The target was the anti-sigma factor antagonist from Terasakiella, or possibly one domain of it.

Target sequence: MDISVREQGDECIVYISGKISFLDHDLFKEMIENMASSKAKTCILDLFDCTQLDSAGLGFFMHAHESFKQHEIELHVRNAHDHVERLLNIARFKDFMSINQLPAEEHLKHF

Starting minibinder sequence: NEEFLEGADRFLEFLKRENFSPDQLIELLDYIFEDDDPEDRDINLIFAEYAVSSLKKDPEFRSRFSDKEFDSLFSELDEKIEEAREKRKAQ

In silico complex, binder last:
Amino acid sequence: MDISVREQGDECIVYISGKISFLDHDLFKEMIENMASSKAKTCILDLFDCTQLDSAGLGFFMHAHESFKQHEIELHVRNAHDHVERLLNIARFKDFMSINQLPAEEHLKHF
Amino acid sequence: NEEFLEGADRFLEFLKRENFSPDQLIELLDYIFEDDDPEDRDINLIFAEYAVSSLKKDPEFRSRFSDKEFDSLFSELDEKIEEAREKRKAQ
């Protein structure tokens, strides 16, 4: 997994590429901690380049939800597709976070 | 190690959520076991084994189901785990 972060006002966009797996535990935890200590009011996880999510990755998304709720940070997921989108739907993550409710075209402008 | 146990516990707590029906839990395990990456397959299997074993012994989780629902659920979950074990051995 590779992470790139962009700040726009009180909005923070986290671009995730590759696979989110157990091996990414420390990197994902560090992202959560940095967001929680920031002045951000909104975190957007952009999954356009994200191809896979394993069972540990489901735990990472729940950890993010719990931490950001505690710090009053809105969590949104955008551009989830194929396997990742289906897994998030089966896992009922729409009960905790906005999924694919934001425009997709913003992704390309931030590379 | 500590990261492994933390990941497994987070997956267990994720599965304990009240918004899951038995059929949804079975569908979720079935879907995560479709992942063909050998490393993911090992992680998914180990986390699922840990979680299902723990859920069988959890009194609060047990209280959500009748005896019939509980037996049916864990019969299906155990079958999915065994199928995943056989797939891992075949590769």

All structures and binding effects described here were computed, not measured.

The predicted effect of the binder change N19D, judged against the starting sequence, was neutral. Asn19, in a binder loop, had only grazed target Arg92, whereas Asp19 formed a salt bridge and a backbone hydrogen bond with it. However, Asp19 also lay near the like-charged target Asp95, and binder Arg17 paired with Asp95 while approaching Arg92. Attraction and repulsion may have cancelled, and the change was not kept.

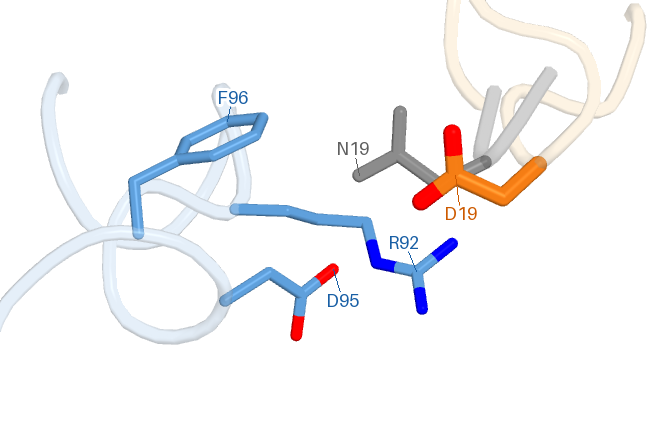
N19D, with the old side chain in gray, the new one in orange and target Arg92, Asp95 and Phe96 in blue. Each close-up shows one of several predicted models, with close polar atoms joined by dashes; only those that persist from model to model count as bonds in the text.

For N44I, the direction of predicted binding was steeply downward. Asn44, in binder helix 3, had hydrogen-bonded to both the backbone and the side chain of target Ser55. The mutant could not be placed reliably on the target, plausibly because an isoleucine side chain cannot form these bonds.

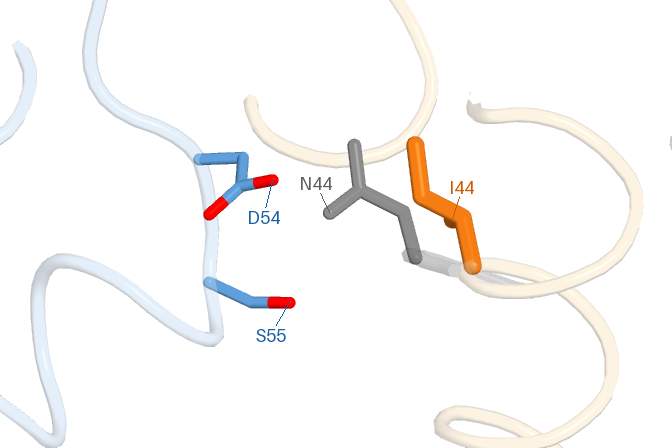
N44I beside target Asp54 and Ser55.

The E3L form of the binder was predicted to grip the target less tightly than the parent sequence, the best design up to that point. In helix 1, Leu3 rested against target His25 as Glu3 had, and removed a negative charge near target Asp26. These contacts did not explain the loss.

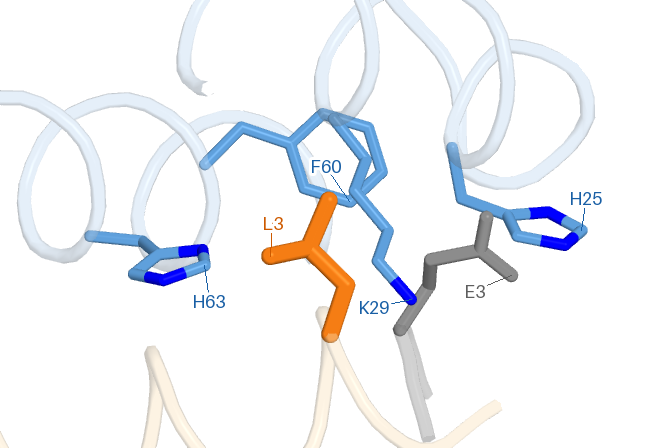
E3L, with the old binder laid onto the new pose, near target His25, Lys29, Phe60 and His63.

Modelled binding with L28G worsened greatly. Leu28, in binder helix 2, had lain against target Ile90, and the mutant gave no trustworthy bound arrangement. Glycine removes the nonpolar side chain and tends to destabilize helices, either of which could have contributed.

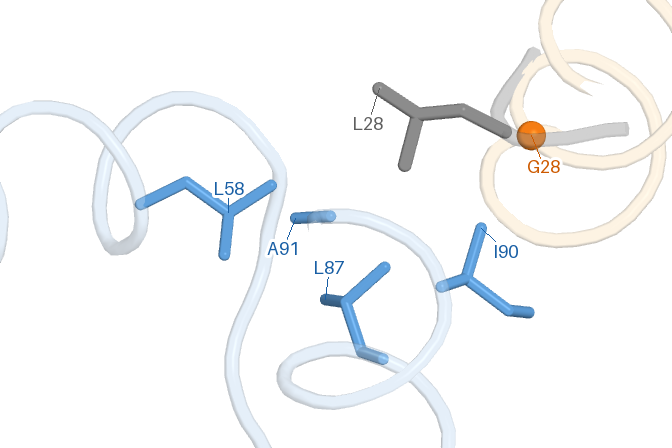
L28G with target Leu58, Leu87, Ile90 and Ala91.

Within the binder, the E3K change did not appreciably alter computed affinity. Lys3 kept the contact with target His25, reached target Phe22 and replaced the like-charge pairing with target Asp26 by a salt bridge. A seemingly favorable ion pair thus brought no evident benefit near the binder's N terminus.

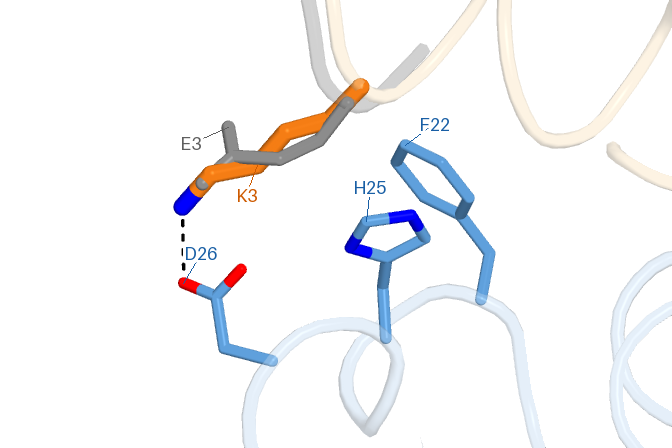
E3K beside target Phe22, His25 and Asp26.

Introduced into the binder, G7V gave an improved predicted affinity. Gly7, in helix 1, had made no steady target contact, whereas Val7 nestled among target Phe22, His25, Ala56 and Phe60. The small branched side chain probably filled a vacant, largely nonpolar space. Among other shifts, binder Arg17 engaged target Arg92 and Asp95, and binder Phe4 left target Phe22. This mutant became the parent sequence.

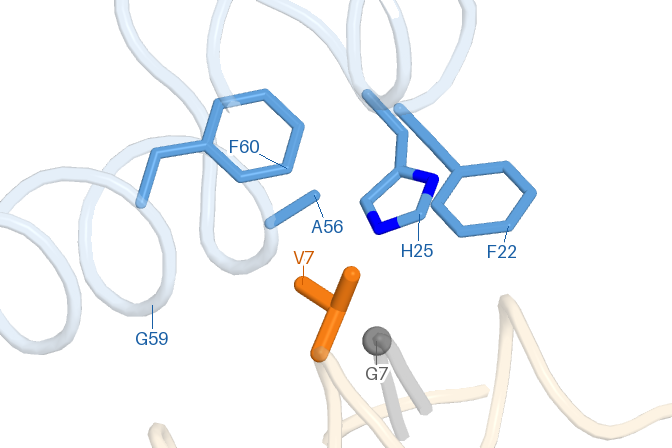
G7V among target Phe22, His25, Ala56, Gly59 and Phe60.

Judged against the new parent sequence, the computed effect of E3P was neutral. Pro3 retained the contact with target His25, added target Phe22 and carried no charge to oppose target Asp26. Proline is often tolerated in the first turn of a helix, which may have applied here.

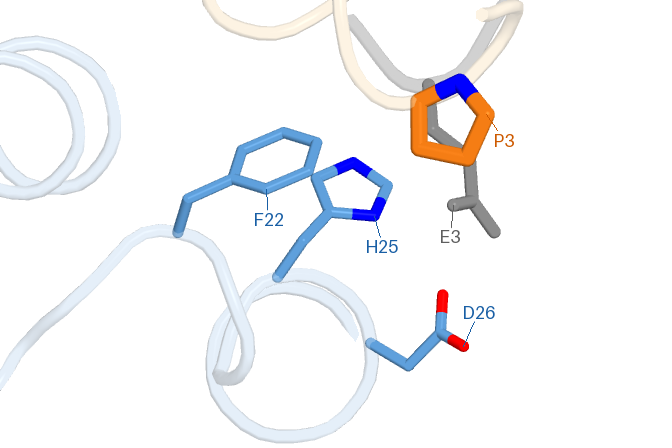
E3P beside target Phe22, His25 and Asp26.

With R17V, predicted binding moved in neither direction. The binder's loop residue Arg17 had hydrogen-bonded to the backbone of target Ala91 and Arg92, paired with target Asp95 and touched target Phe96. Val17 kept only the Phe96 contact. Binder Glu18 gained a salt bridge to Arg92, perhaps compensating, although it also approached the like-charged Asp95.

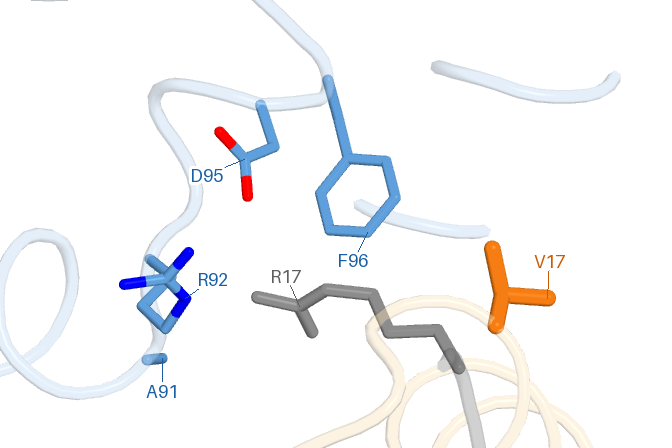
R17V with target Ala91, Arg92, Asp95 and Phe96.

The R10F form was predicted to hold the target more tightly. Arg10, in binder helix 1, had lain against target Gly59 and His63 and formed a salt bridge with target Glu66. Phe10 gave up that ion pair but touched the same residues along with target Met62, while binder Phe14 reached target Leu58. An aromatic ring apparently suited the helical surface left open by Gly59 better than a flexible, charged chain. R10F joined G7V in the parent sequence.

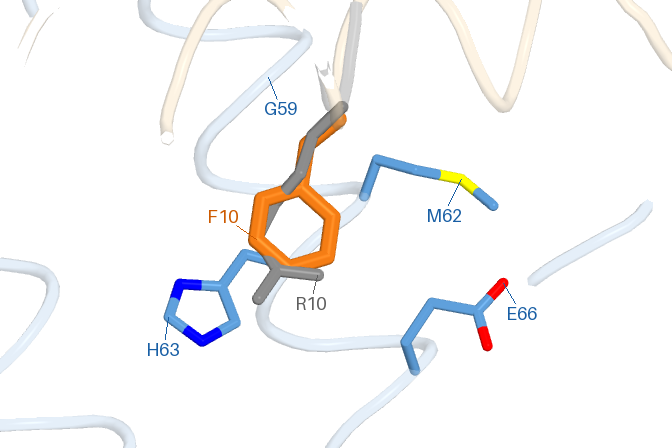
R10F against target Gly59, Met62, His63 and Glu66.

Predicted binding with A8Q worsened. Neither alanine nor glutamine at this helix 1 position contacted the target steadily, so the effect was presumably indirect. Binder Glu6 lost its hydrogen bond to target His25 and binder Phe4 regained target Phe22, suggesting a shift in how the helix sat.

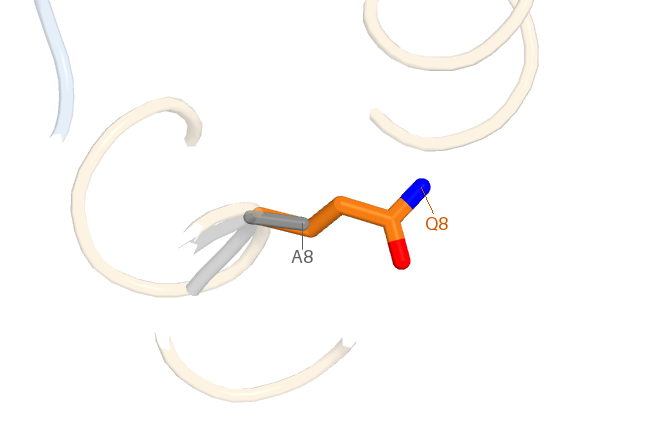
A8Q, with no target residue near enough to be drawn.

Within the binder, the F10S change sharply decreased the expected affinity. Ser10 touched only target Gly59, forfeiting the ring's contacts with target Met62, His63 and Glu66, and binder Phe14 withdrew from target Leu58. Together with R10F, this suggested that the position rewarded broad coverage of the target helix.

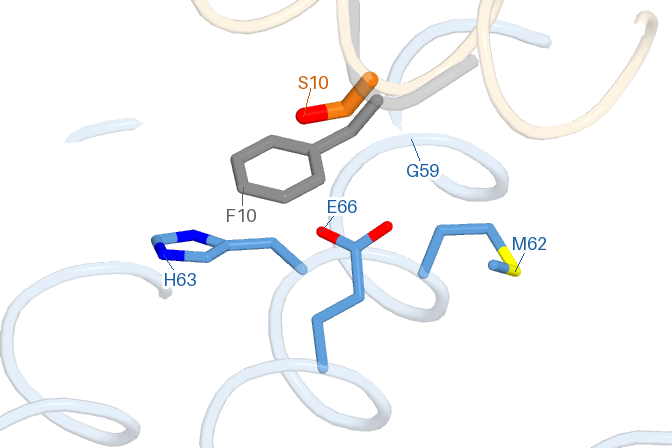
F10S against target Gly59, Met62, His63 and Glu66.

When E3D was introduced, computed affinity was conserved. The shorter Asp3 behaved like Glu3, leaning on target His25 with its negative charge still close to target Asp26.

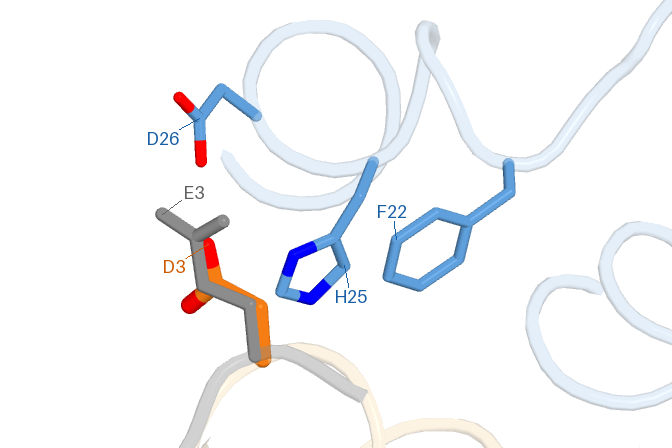
E3D beside target Phe22, His25 and Asp26.

The predicted effect of D40S, relative to the parent sequence, was an improvement. Asp40, in binder helix 3, had formed a salt bridge with target Lys19 but also pressed against the like-charged target Asp54. Ser40 merely brushed target Gln52 and Asp54, and binder Phe47 gained contact with target Phe22. Relief of repulsion probably outweighed the lost ion pair. D40S was carried forward with G7V/R10F.

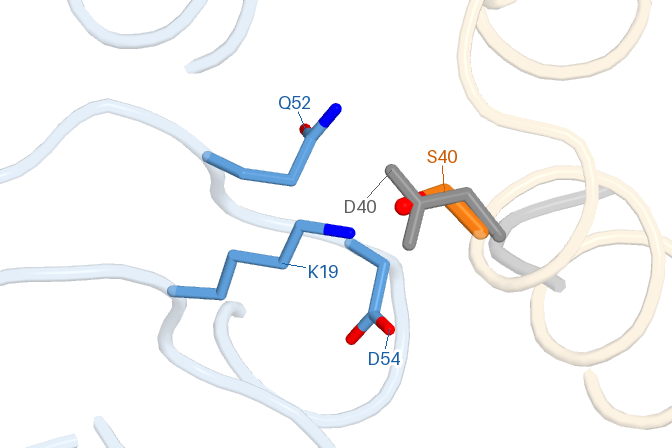
D40S with target Lys19, Gln52 and Asp54.

For E3P, tested again on this background, modelled binding showed no clear rise or fall. Pro3 touched only target His25, and removing the charge near target Asp26 again brought no evident gain.

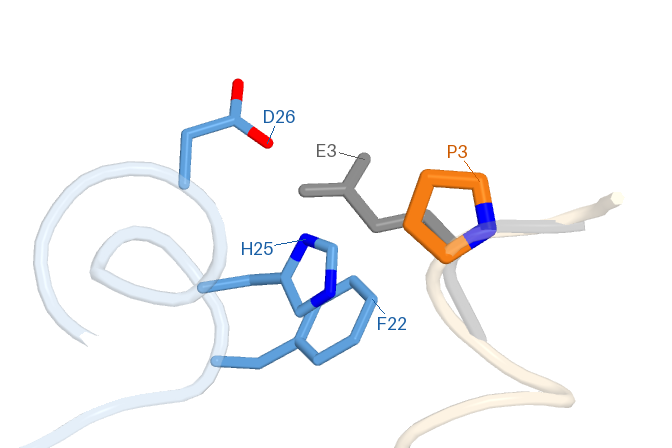
E3P with target Phe22, His25 and Asp26.

The S21P form was expected to grip the target about as tightly as the parent sequence. Ser21, in a binder loop, had lacked a steady target contact. Pro21 met target Arg92, and binder Gln24 gained a hydrogen bond to the backbone of target Ile90, but these additions seemed to count for little.

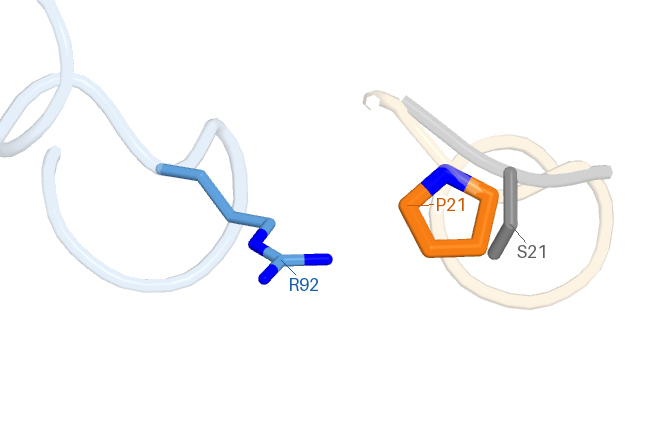
S21P beside target Arg92.

Computed binding with E13R held. Glu13, in binder helix 1, had touched target Met62 and lain near the like-charged target Glu66. Arg13 formed a salt bridge with Glu66 but left Met62, so the new ion pair may have been offset by lost packing.

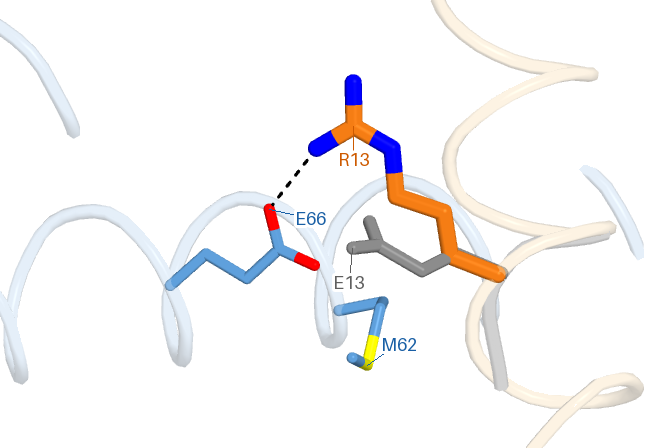
E13R with target Met62 and Glu66.

In binder helix 2, the Y31V change decreased predicted affinity. Tyr31 had hydrogen-bonded to target His83 and spread across that residue and target Arg86, Leu87 and Ile90. Val31 reached only Ile90, and binder Asp35 also lost its hydrogen bond to His83. A new salt bridge from binder Glu34 to Arg86 apparently could not replace the large ring and its hydroxyl.

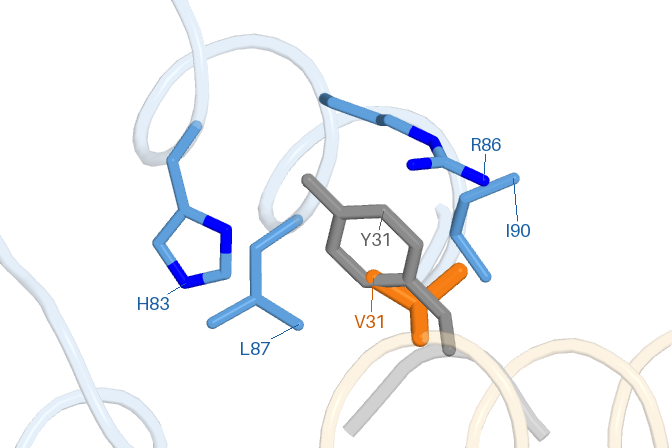
Y31V with target His83, Arg86, Leu87 and Ile90.

Introduced into binder helix 1, F11R compromised the modelled affinity. Phe11 had sat against target Ser55 and Leu58, whereas Arg11 turned to target Met62 and His63 and paired with target Glu66. Binder Glu3 and Glu6 also lost interactions with target His25. The salt bridge seemingly did not repay the lost aromatic packing and the disturbance along the helix.

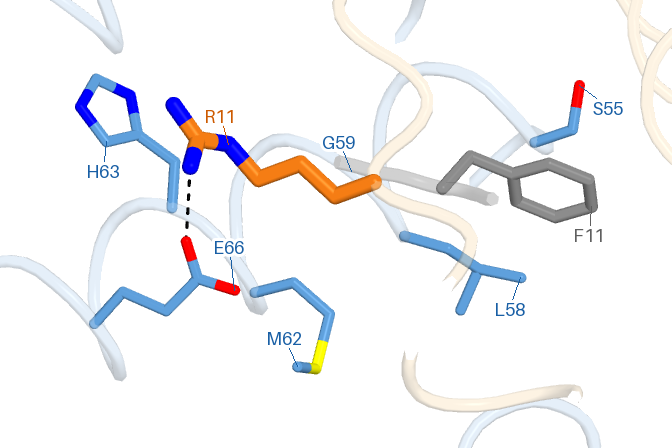
F11R among target Ser55, Leu58, Gly59, Met62, His63 and Glu66.

The effect of R17K, judged against the parent sequence, was predicted to be neutral. On this background binder Arg17 had touched only target Phe96. Lys17 kept that contact and added a salt bridge to target Glu66. Losses elsewhere may have balanced it, as binder Phe14 left target Leu58 and binder Asn19 no longer hydrogen-bonded to target Asp95.

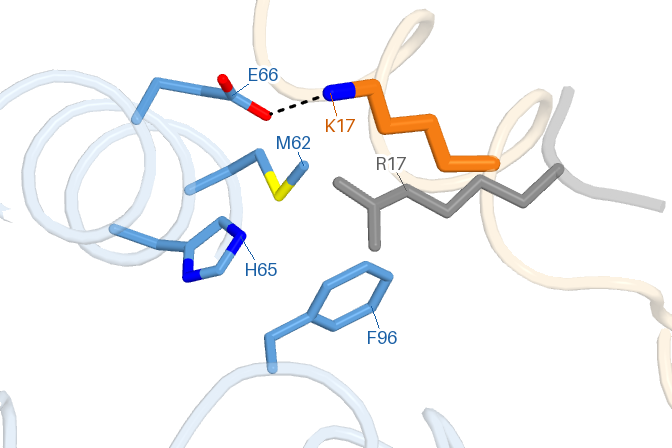
R17K with target Met62, His65, Glu66 and Phe96.

The best design overall was the G7V/R10F/D40S mutant, which had a confidently modelled interface and was predicted to bind far better than the starting sequence.

Final sequence: NEEFLEVADFFLEFLKRENFSPDQLIELLDYIFEDDDPESRDINLIFAEYAVSSLKKDPEFRSRFSDKEFDSLFSELDEKIEEAREKRKAQ

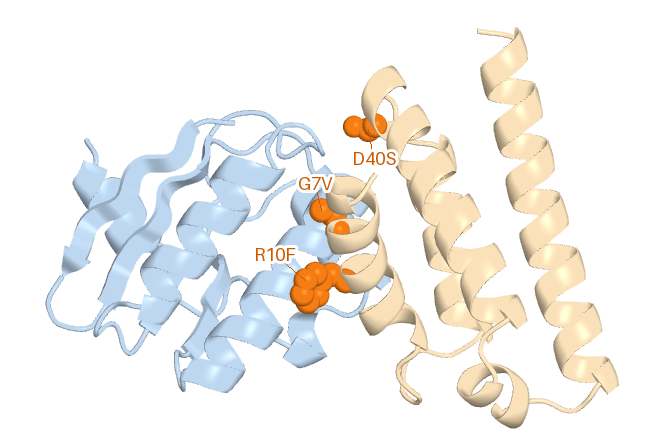
The final complex, with the target in pale blue, the binder in pale orange and the side chains changed by G7V/R10F/D40S as orange spheres.

The predictions favored a binder that covered the target's nonpolar surfaces with well-fitting side chains. In binder helix 1, this meant a small hydrophobic residue at position 7, against target Phe22, His25, Ala56 and Phe60, and aromatic rings at positions 10 and 11, along the target helix from Ser55 to Glu66. In helix 2, it meant the aliphatic Leu28 on target Ile90 and the large, hydrogen-bonding Tyr31 beside target His83. In helix 3, it meant the Asn44 amide bonded to target Ser55, and a small neutral residue at position 40, near target Asp54. Binder Phe14, Phe20 and Phe47 also lay in the interface, but were never varied.

The predictions disfavored smaller side chains in place of binder Phe10, Leu28 or Tyr31, as well as arginine at position 11, isoleucine at 44 and an acid at 40. Glutamine at 8 and leucine at 3 were also unfavorable, for less clear reasons. The other changes at position 3, and those at 13, 17, 19 and 21, were tolerated without benefit. No substituted residue that formed a new salt bridge improved predicted binding, whereas R10F and D40S each improved it while giving one up. Close packing and relief of the repulsion at target Asp54 therefore appeared to matter more than additional ion pairs.